# Substitutions in a minibinder against a Burkholderiaceae cupin domain-containing protein

The target was a cupin domain-containing protein from Burkholderiaceae.

Target sequence: MNAEKAHTALALGNRIRSLRQRLKLTLDETATAAGISKPFLSQVERARASPSITSLASIAQALGVTMQYFIDTPDEASPVCRGEALKFFGFADSANQFGRLTNVSMDRKLESILVRMPAGQRRSEVTTHAGEEFLYVISGQIALTLQGATFDLQSGDTAHYESTVPHAWANTGDEETVLLWVGTPRLF

Starting binder sequence: SIKFKKMTDKEVRKYLLDLYYKVKSNPDYFKKLSKKEKSVYRLVRFYFILYKDEESMNELIQYLKKQ

Predicted complex (target, then binder):
């Protein structure tokens, strides 16, 4: 799972949960109206599952909006995110945890994610995508593979590369690694 | 304004892919899009970030045609 996909899944889940809670609807009421199970809706809200486009449209209808409501996020009300309010999520096929560092906006150019990688985390699959990425190792270490070459980064080290370069990450150390990922996919 | 329900599935697919790649190749083009075009762009971008498979594209096409 690349950081852009993780960020998008988190933003989607957060918006669904926020609207449901604002409308004072339970998970059960919303899931029933959307024709999905309560556990599945809970997983979608926590970015532990991705709904199909059809399911997302049904969730939107259950909440009285269109699917675009969850994708066309308005400009955030505050330029500041508080660290104590940071929420992490992960995916079933990875032990990595991801935390959104910026309020969601479709008009912004930068995406920023805090990544927590448990000790001994195996190398991710090699990936490419549009844009460029910057990462900064806050603590621990990371093995970064770029175009087949591996770089061992320690706390304080950075990397900056175009995302079209094949890349992958691993934490081969014996402690948790925390890194800042910043990307600029020019897709908006 | 685009009327998707008057288009074939093939025409909608072509429109979506053309819009996506035009913005990707020239990000300043996004600023010139209408509000509806920006919303459609965001939908197809969302598709490419989370899905990329043929079934999901077909679902997106049908969703747009029902709007």

All structures and changes in binding described here were computed, not measured.

## 1. L60M

Leu60, in binder helix 5, only grazed target Ile53. The mutant ranked lower in the prediction and was dropped. Methionine gained no firmer contact, and binder Glu59 lost its hydrogen bond to the target's Thr54 side chain, a possible cause.

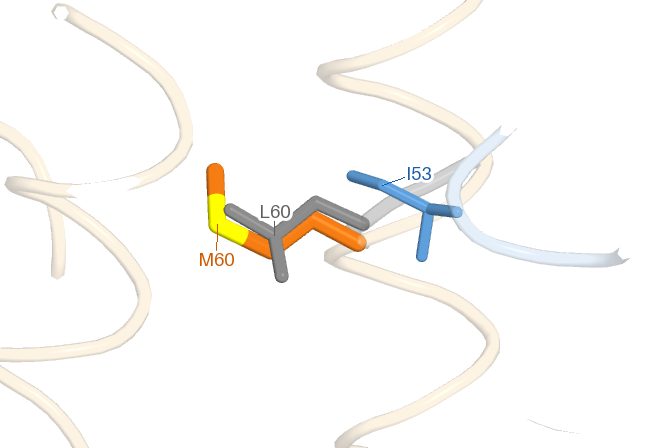
L60M beside target Ile53, with the old side chain gray, the new one orange and target residues blue. Here and below, any dashes link polar atoms that lie close in one sampled model; the text follows the consensus of the predictions, so the two can differ.

## 2. E59N

Glu59, in binder helix 5, lay against target Ile53 and hydrogen-bonded to the Ile53 and Thr54 backbone and the Thr54 side chain. Asparagine was computed to be strongly unfavorable and was discarded. No reliable pose emerged, but a shorter, neutral side chain probably could not sustain these bonds.

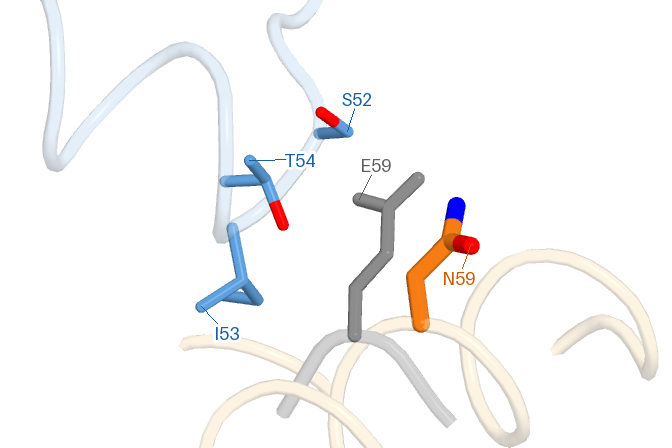
E59N near target Ser52, Ile53 and Thr54.

## 3. F30H/F46Y

Binder Phe30 (helix 3) had no stable contact, while Phe46 (helix 4) packed against target Thr8, Leu12, Leu56 and Ile71. The mutant came out far behind in the prediction and was rejected. His30 brushed target Asp107, and Tyr46 retained only Thr8 and Ile71. A hydroxyl may suit this hydrophobic pocket poorly, although neither substitution was tested alone.

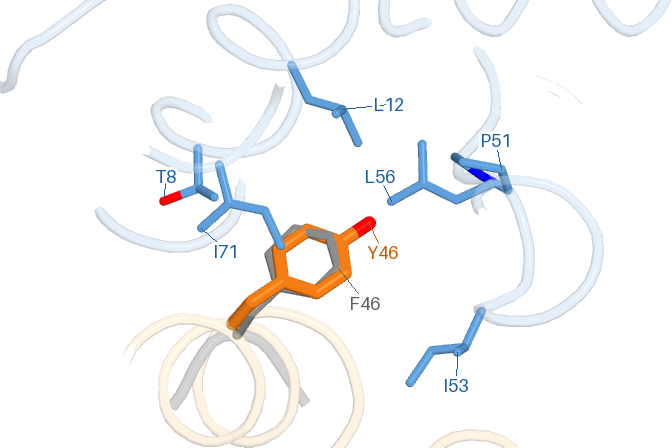
F46Y among target Thr8, Leu12, Leu56 and Ile71.

## 4. D28N

Asp28, in binder helix 3, made no lasting contact with the target. Its substitution was predicted to be harmless, but offered no gain and was not kept. Asn28 also stayed unengaged, and binder Arg42 lost its salt bridge to target Asp72 at no evident cost.

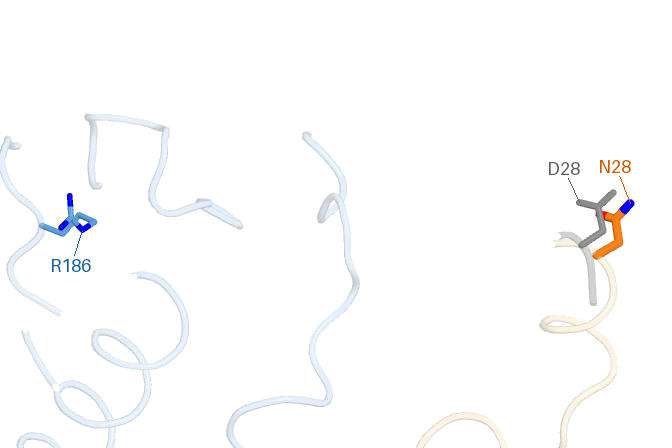
D28N with target Arg186.

## 5. S56Y

Ser56, in binder helix 5, made marginal contact with target Ile53. Tyrosine was predicted to destabilize the complex severely, so serine stayed. The mutant could not be placed with confidence, leaving crowding by the large ring as only a conjecture.

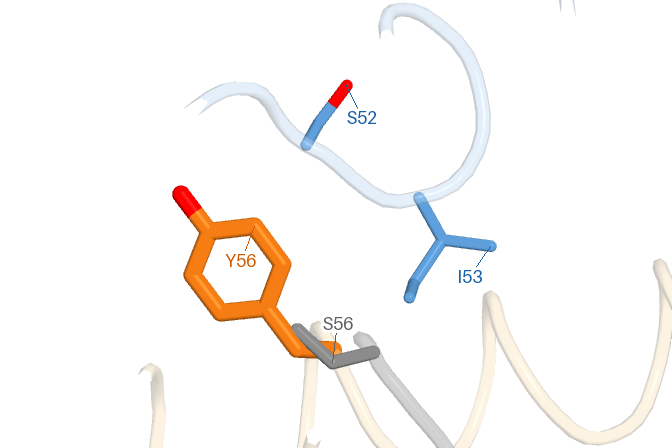
S56Y near target Ser52 and Ile53.

## 6. L43K

Leu43, in binder helix 4, rested on target Met67 and Gln68. The substitution was predicted to be very harmful and was rejected. Lys43 hydrogen-bonded to Gln68 and touched target Ile71, while binder Glu59 lost its bond to the target's Thr54 side chain. Placing a charge against a largely nonpolar surface was the likely penalty.

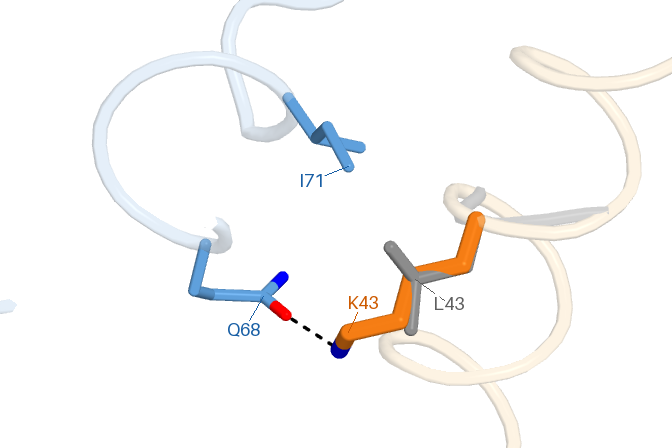
L43K beside target Gln68 and Ile71, with the old binder laid onto the new pose.

## 7. R45K

Arg45, in binder helix 4, formed a salt bridge with target Glu4, packed against Leu187 and hydrogen-bonded to its backbone. The lysine mutant ranked about level in the prediction and was not adopted. Lys45 merely skimmed Glu4, suggesting that the arginine's interactions contributed little.

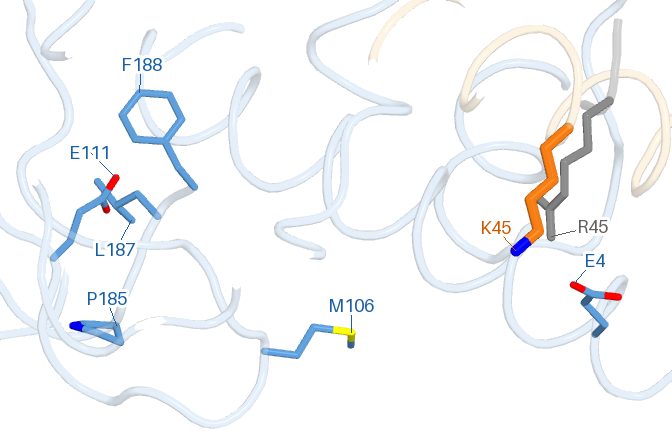
R45K near target Glu4 and Leu187.

## 8. S39N/L50M

In binder helix 4, Ser39 hydrogen-bonded to target Asp72, and Leu50 lay against target Lys5 and Thr8. The pair was computed to be favorable, and this mutant became the parent sequence. Asn39 moved against target Gln68. Met50 kept the leucine's contacts, reached Ala9 and formed a backbone hydrogen bond to Lys5. Its longer, flexible side chain may have fitted that target helix better, but the gain could not be assigned to either substitution.

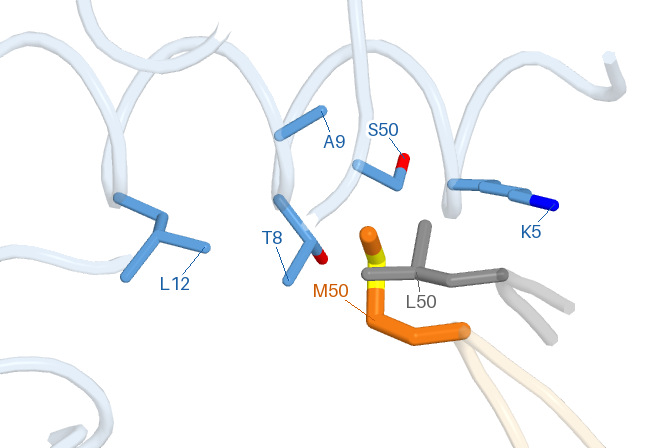
L50M beside target Lys5, Thr8 and Ala9.

## 9. R42Y

Arg42, in binder helix 4, now formed salt bridges with target Asp72 and Asp75 but sat near the like-charged Lys87. Tyrosine was predicted to stabilize the complex and was carried forward. It packed against target Thr73, Pro74, Ala85 and Lys87 and hydrogen-bonded to the Ala85 backbone. Binder Phe30 and Lys35 also reached target Ala85 and Phe88, respectively. Broader packing and relief of repulsion probably outweighed the lost salt bridges.

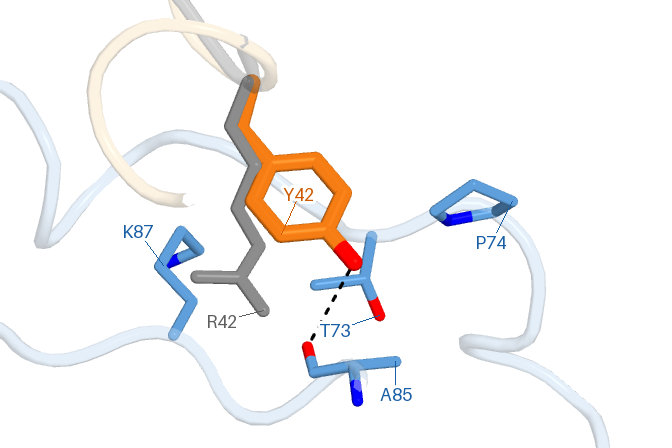
R42Y among target Thr73, Pro74, Ala85 and Lys87, with the old binder laid onto the new pose.

## 10. E59F

Binder Glu59 still hydrogen-bonded to target Ile53 and Thr54. With phenylalanine there, the mutant came out behind in the prediction and was set aside. The ring covered Ile53, Thr54 and Ala57, while binder Tyr63 lost contact with Ala57. Packing apparently could not replace a carboxylate, which is well suited to accepting backbone hydrogen bonds at the start of a helix.

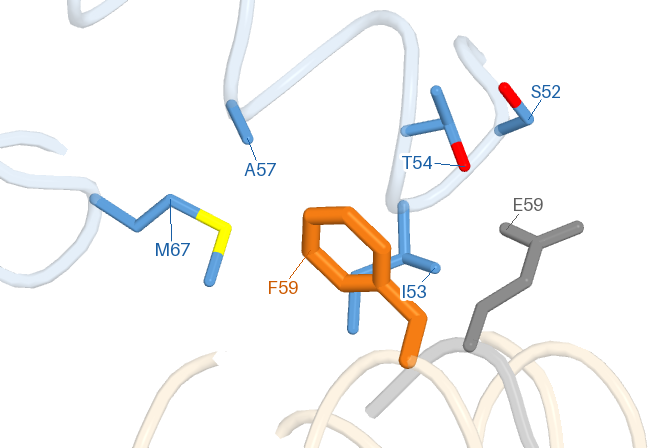
E59F beside target Ile53, Thr54 and Ala57.

## 11. K35W

Lys35, in binder helix 4, touched target Phe88 and lay close to the positively charged Arg116. Tryptophan was predicted to be helpful and entered the parent sequence. It packed against target Phe88, Gln97 and Arg116, and binder Asn39 and Phe46 gained contact with Phe88 and Leu12, respectively. The indole likely replaced charge repulsion with a broad surface suited to both aromatic and arginine neighbors.

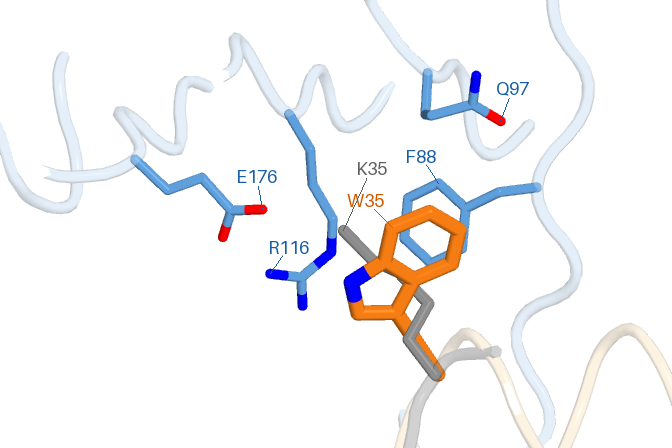
K35W among target Phe88, Gln97 and Arg116.

## 12. F30A

Phe30, in binder helix 3, by now rested on target Ala85. Alanine was computed to be unfavorable and was not retained. It made no persistent contact, and binder Tyr42 lost target Thr73. The ring may therefore have both touched the target and supported neighboring binder residues.

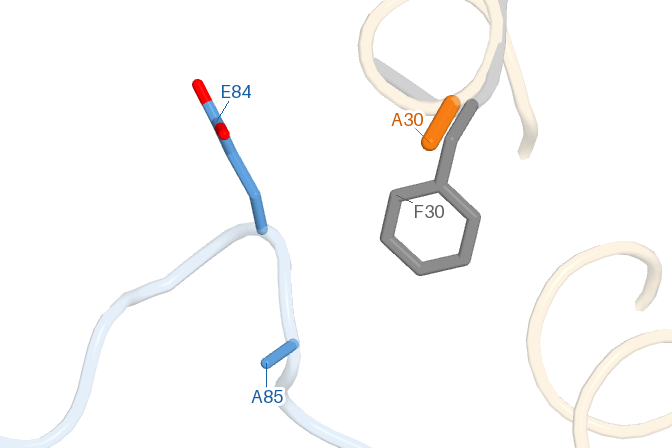
F30A near target Glu84 and Ala85.

## 13. K38R

Lys38, in binder helix 4, hydrogen-bonded to the backbone of target Glu84. Arginine left the predicted ranking essentially unchanged, so lysine remained. Arg38 kept that bond, added one to the target's Leu86 backbone and lay along Glu84, Ala85 and Leu86. The contacts did not explain why this brought no gain.

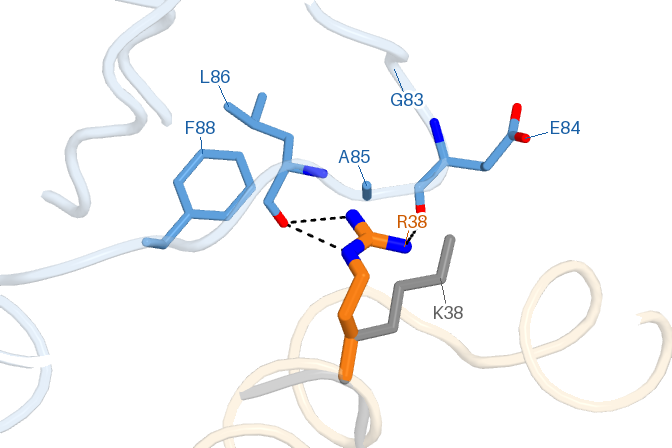
K38R beside target Glu84, Ala85 and Leu86.

## 14. F46I

Binder Phe46 occupied the pocket formed by target Thr8, Leu12, Leu56 and Ile71. The isoleucine mutant ranked lower in the prediction and was discarded. Ile46 reached only Ile71, and binder Met50 lost its hold on target Lys5. The smaller, branched side chain probably left the pocket underfilled.

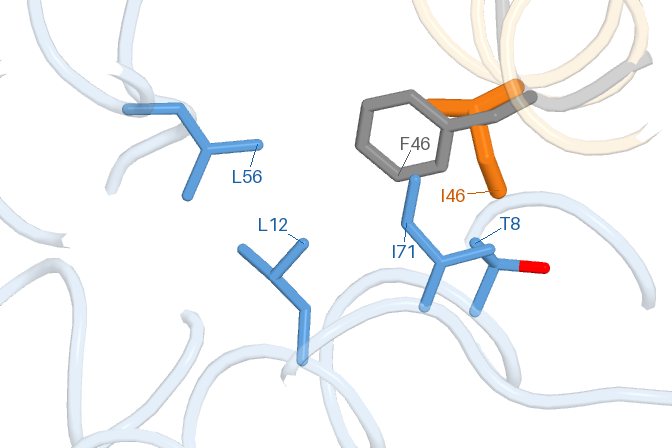
F46I among target Thr8, Leu12, Leu56 and Ile71.

## 15. W35D

Binder Trp35 spanned target Phe88, Gln97 and Arg116. Aspartate was predicted to destabilize the complex and was rejected. It still touched Phe88 and formed a salt bridge with Arg116, but lost Gln97, while binder Phe46 lost target Leu12. Charge pairing seemed insufficient to replace the ring's packing.

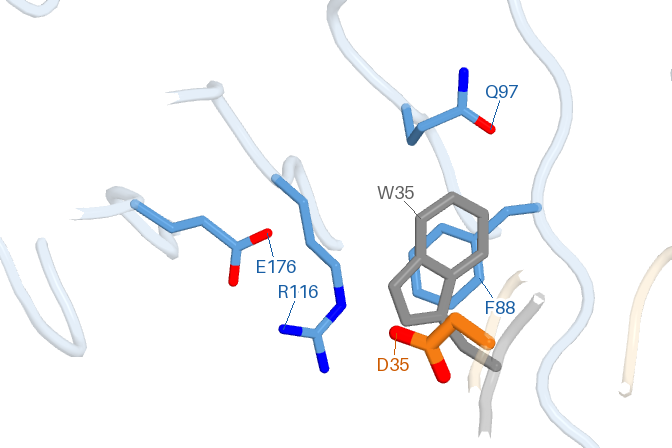
W35D near target Phe88, Gln97 and Arg116.

## 16. W35L

Binder Trp35, with the same target neighbors, was next replaced by leucine. This mutant came out behind in the prediction, and tryptophan stayed. Leu35 touched only Phe88, and binder Tyr42 and Phe46 lost packing against target Ala85 and Leu12, respectively. The site appeared to need a large, flat side chain rather than hydrophobicity alone.

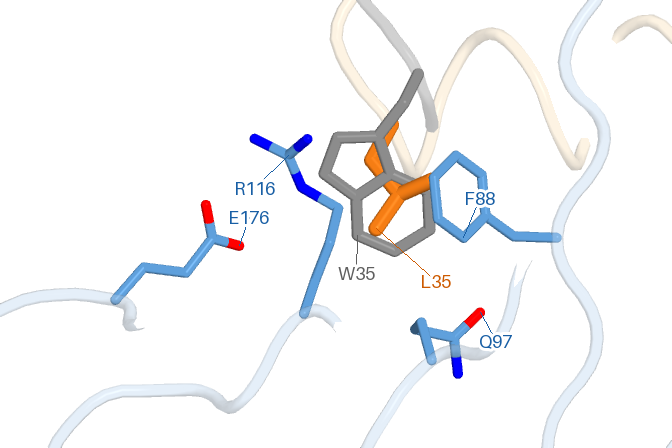
W35L near target Phe88, Gln97 and Arg116.

## 17. F46L/M50Q

Binder Phe46 filled its hydrophobic pocket, and Met50 lay along target Lys5, Thr8 and Ala9. Together the substitutions were predicted to be very harmful, and neither was kept. Leu46 retained only target Ile71. Gln50 touched Lys5 and hydrogen-bonded to target Ser50 but left Thr8 and Ala9. Reduced nonpolar packing was the probable cause, though each substitution's share was unresolved.

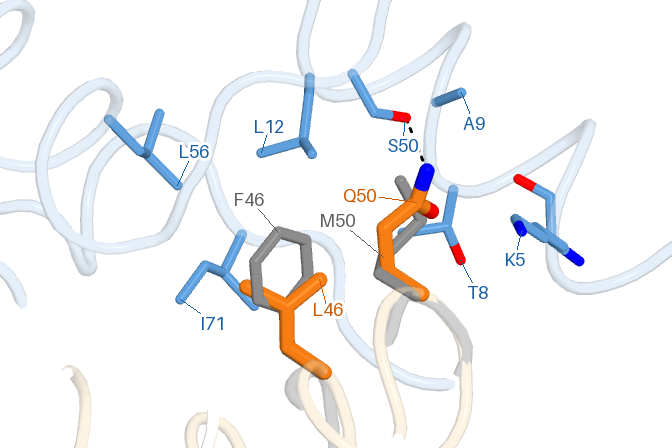
F46L/M50Q near target Lys5, Thr8, Ala9, Ser50 and Ile71.

## Final design and preferences of the target

The best design carried K35W/S39N/R42Y/L50M. It ranked far higher than the starting binder in the prediction, and its interface was modelled with confidence.

Final binder sequence: SIKFKKMTDKEVRKYLLDLYYKVKSNPDYFKKLSWKEKNVYYLVRFYFIMYKDEESMNELIQYLKKQ

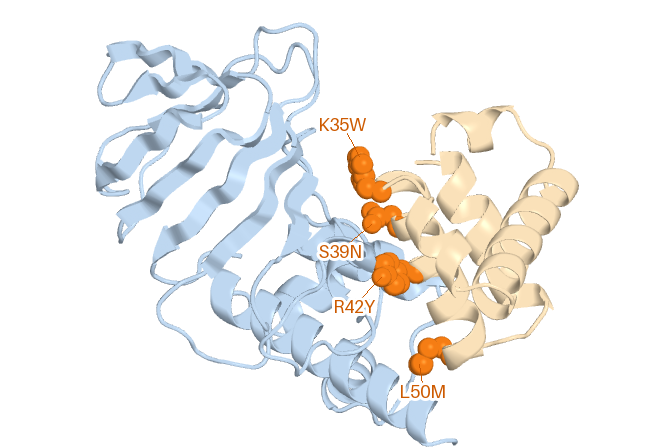
The final complex, with the target pale blue, the binder pale orange and side chains that differ from the start as orange spheres.

The predictions favored an interface carried largely by aromatic residues of binder helix 4: Phe46 in the pocket of target Thr8, Leu12, Leu56 and Ile71, Tyr42 against Thr73, Ala85 and Lys87, and Trp35 across Phe88, Gln97 and Arg116. They also favored keeping binder Phe30 against target Ala85, a nonpolar Leu43, and Glu59 to accept hydrogen bonds from target Ile53 and Thr54. Binder Asn39 and Met50 were supported only as a pair, and positions 38 and 45 tolerated either lysine or arginine.

The predictions argued against smaller side chains at binder positions 30, 35 and 46, lysine at 43, tyrosine at 56, methionine at 60 and the loss of the carboxylate at 59. Near target Lys87 and Arg116, they favored broad aromatic surfaces over positive charges.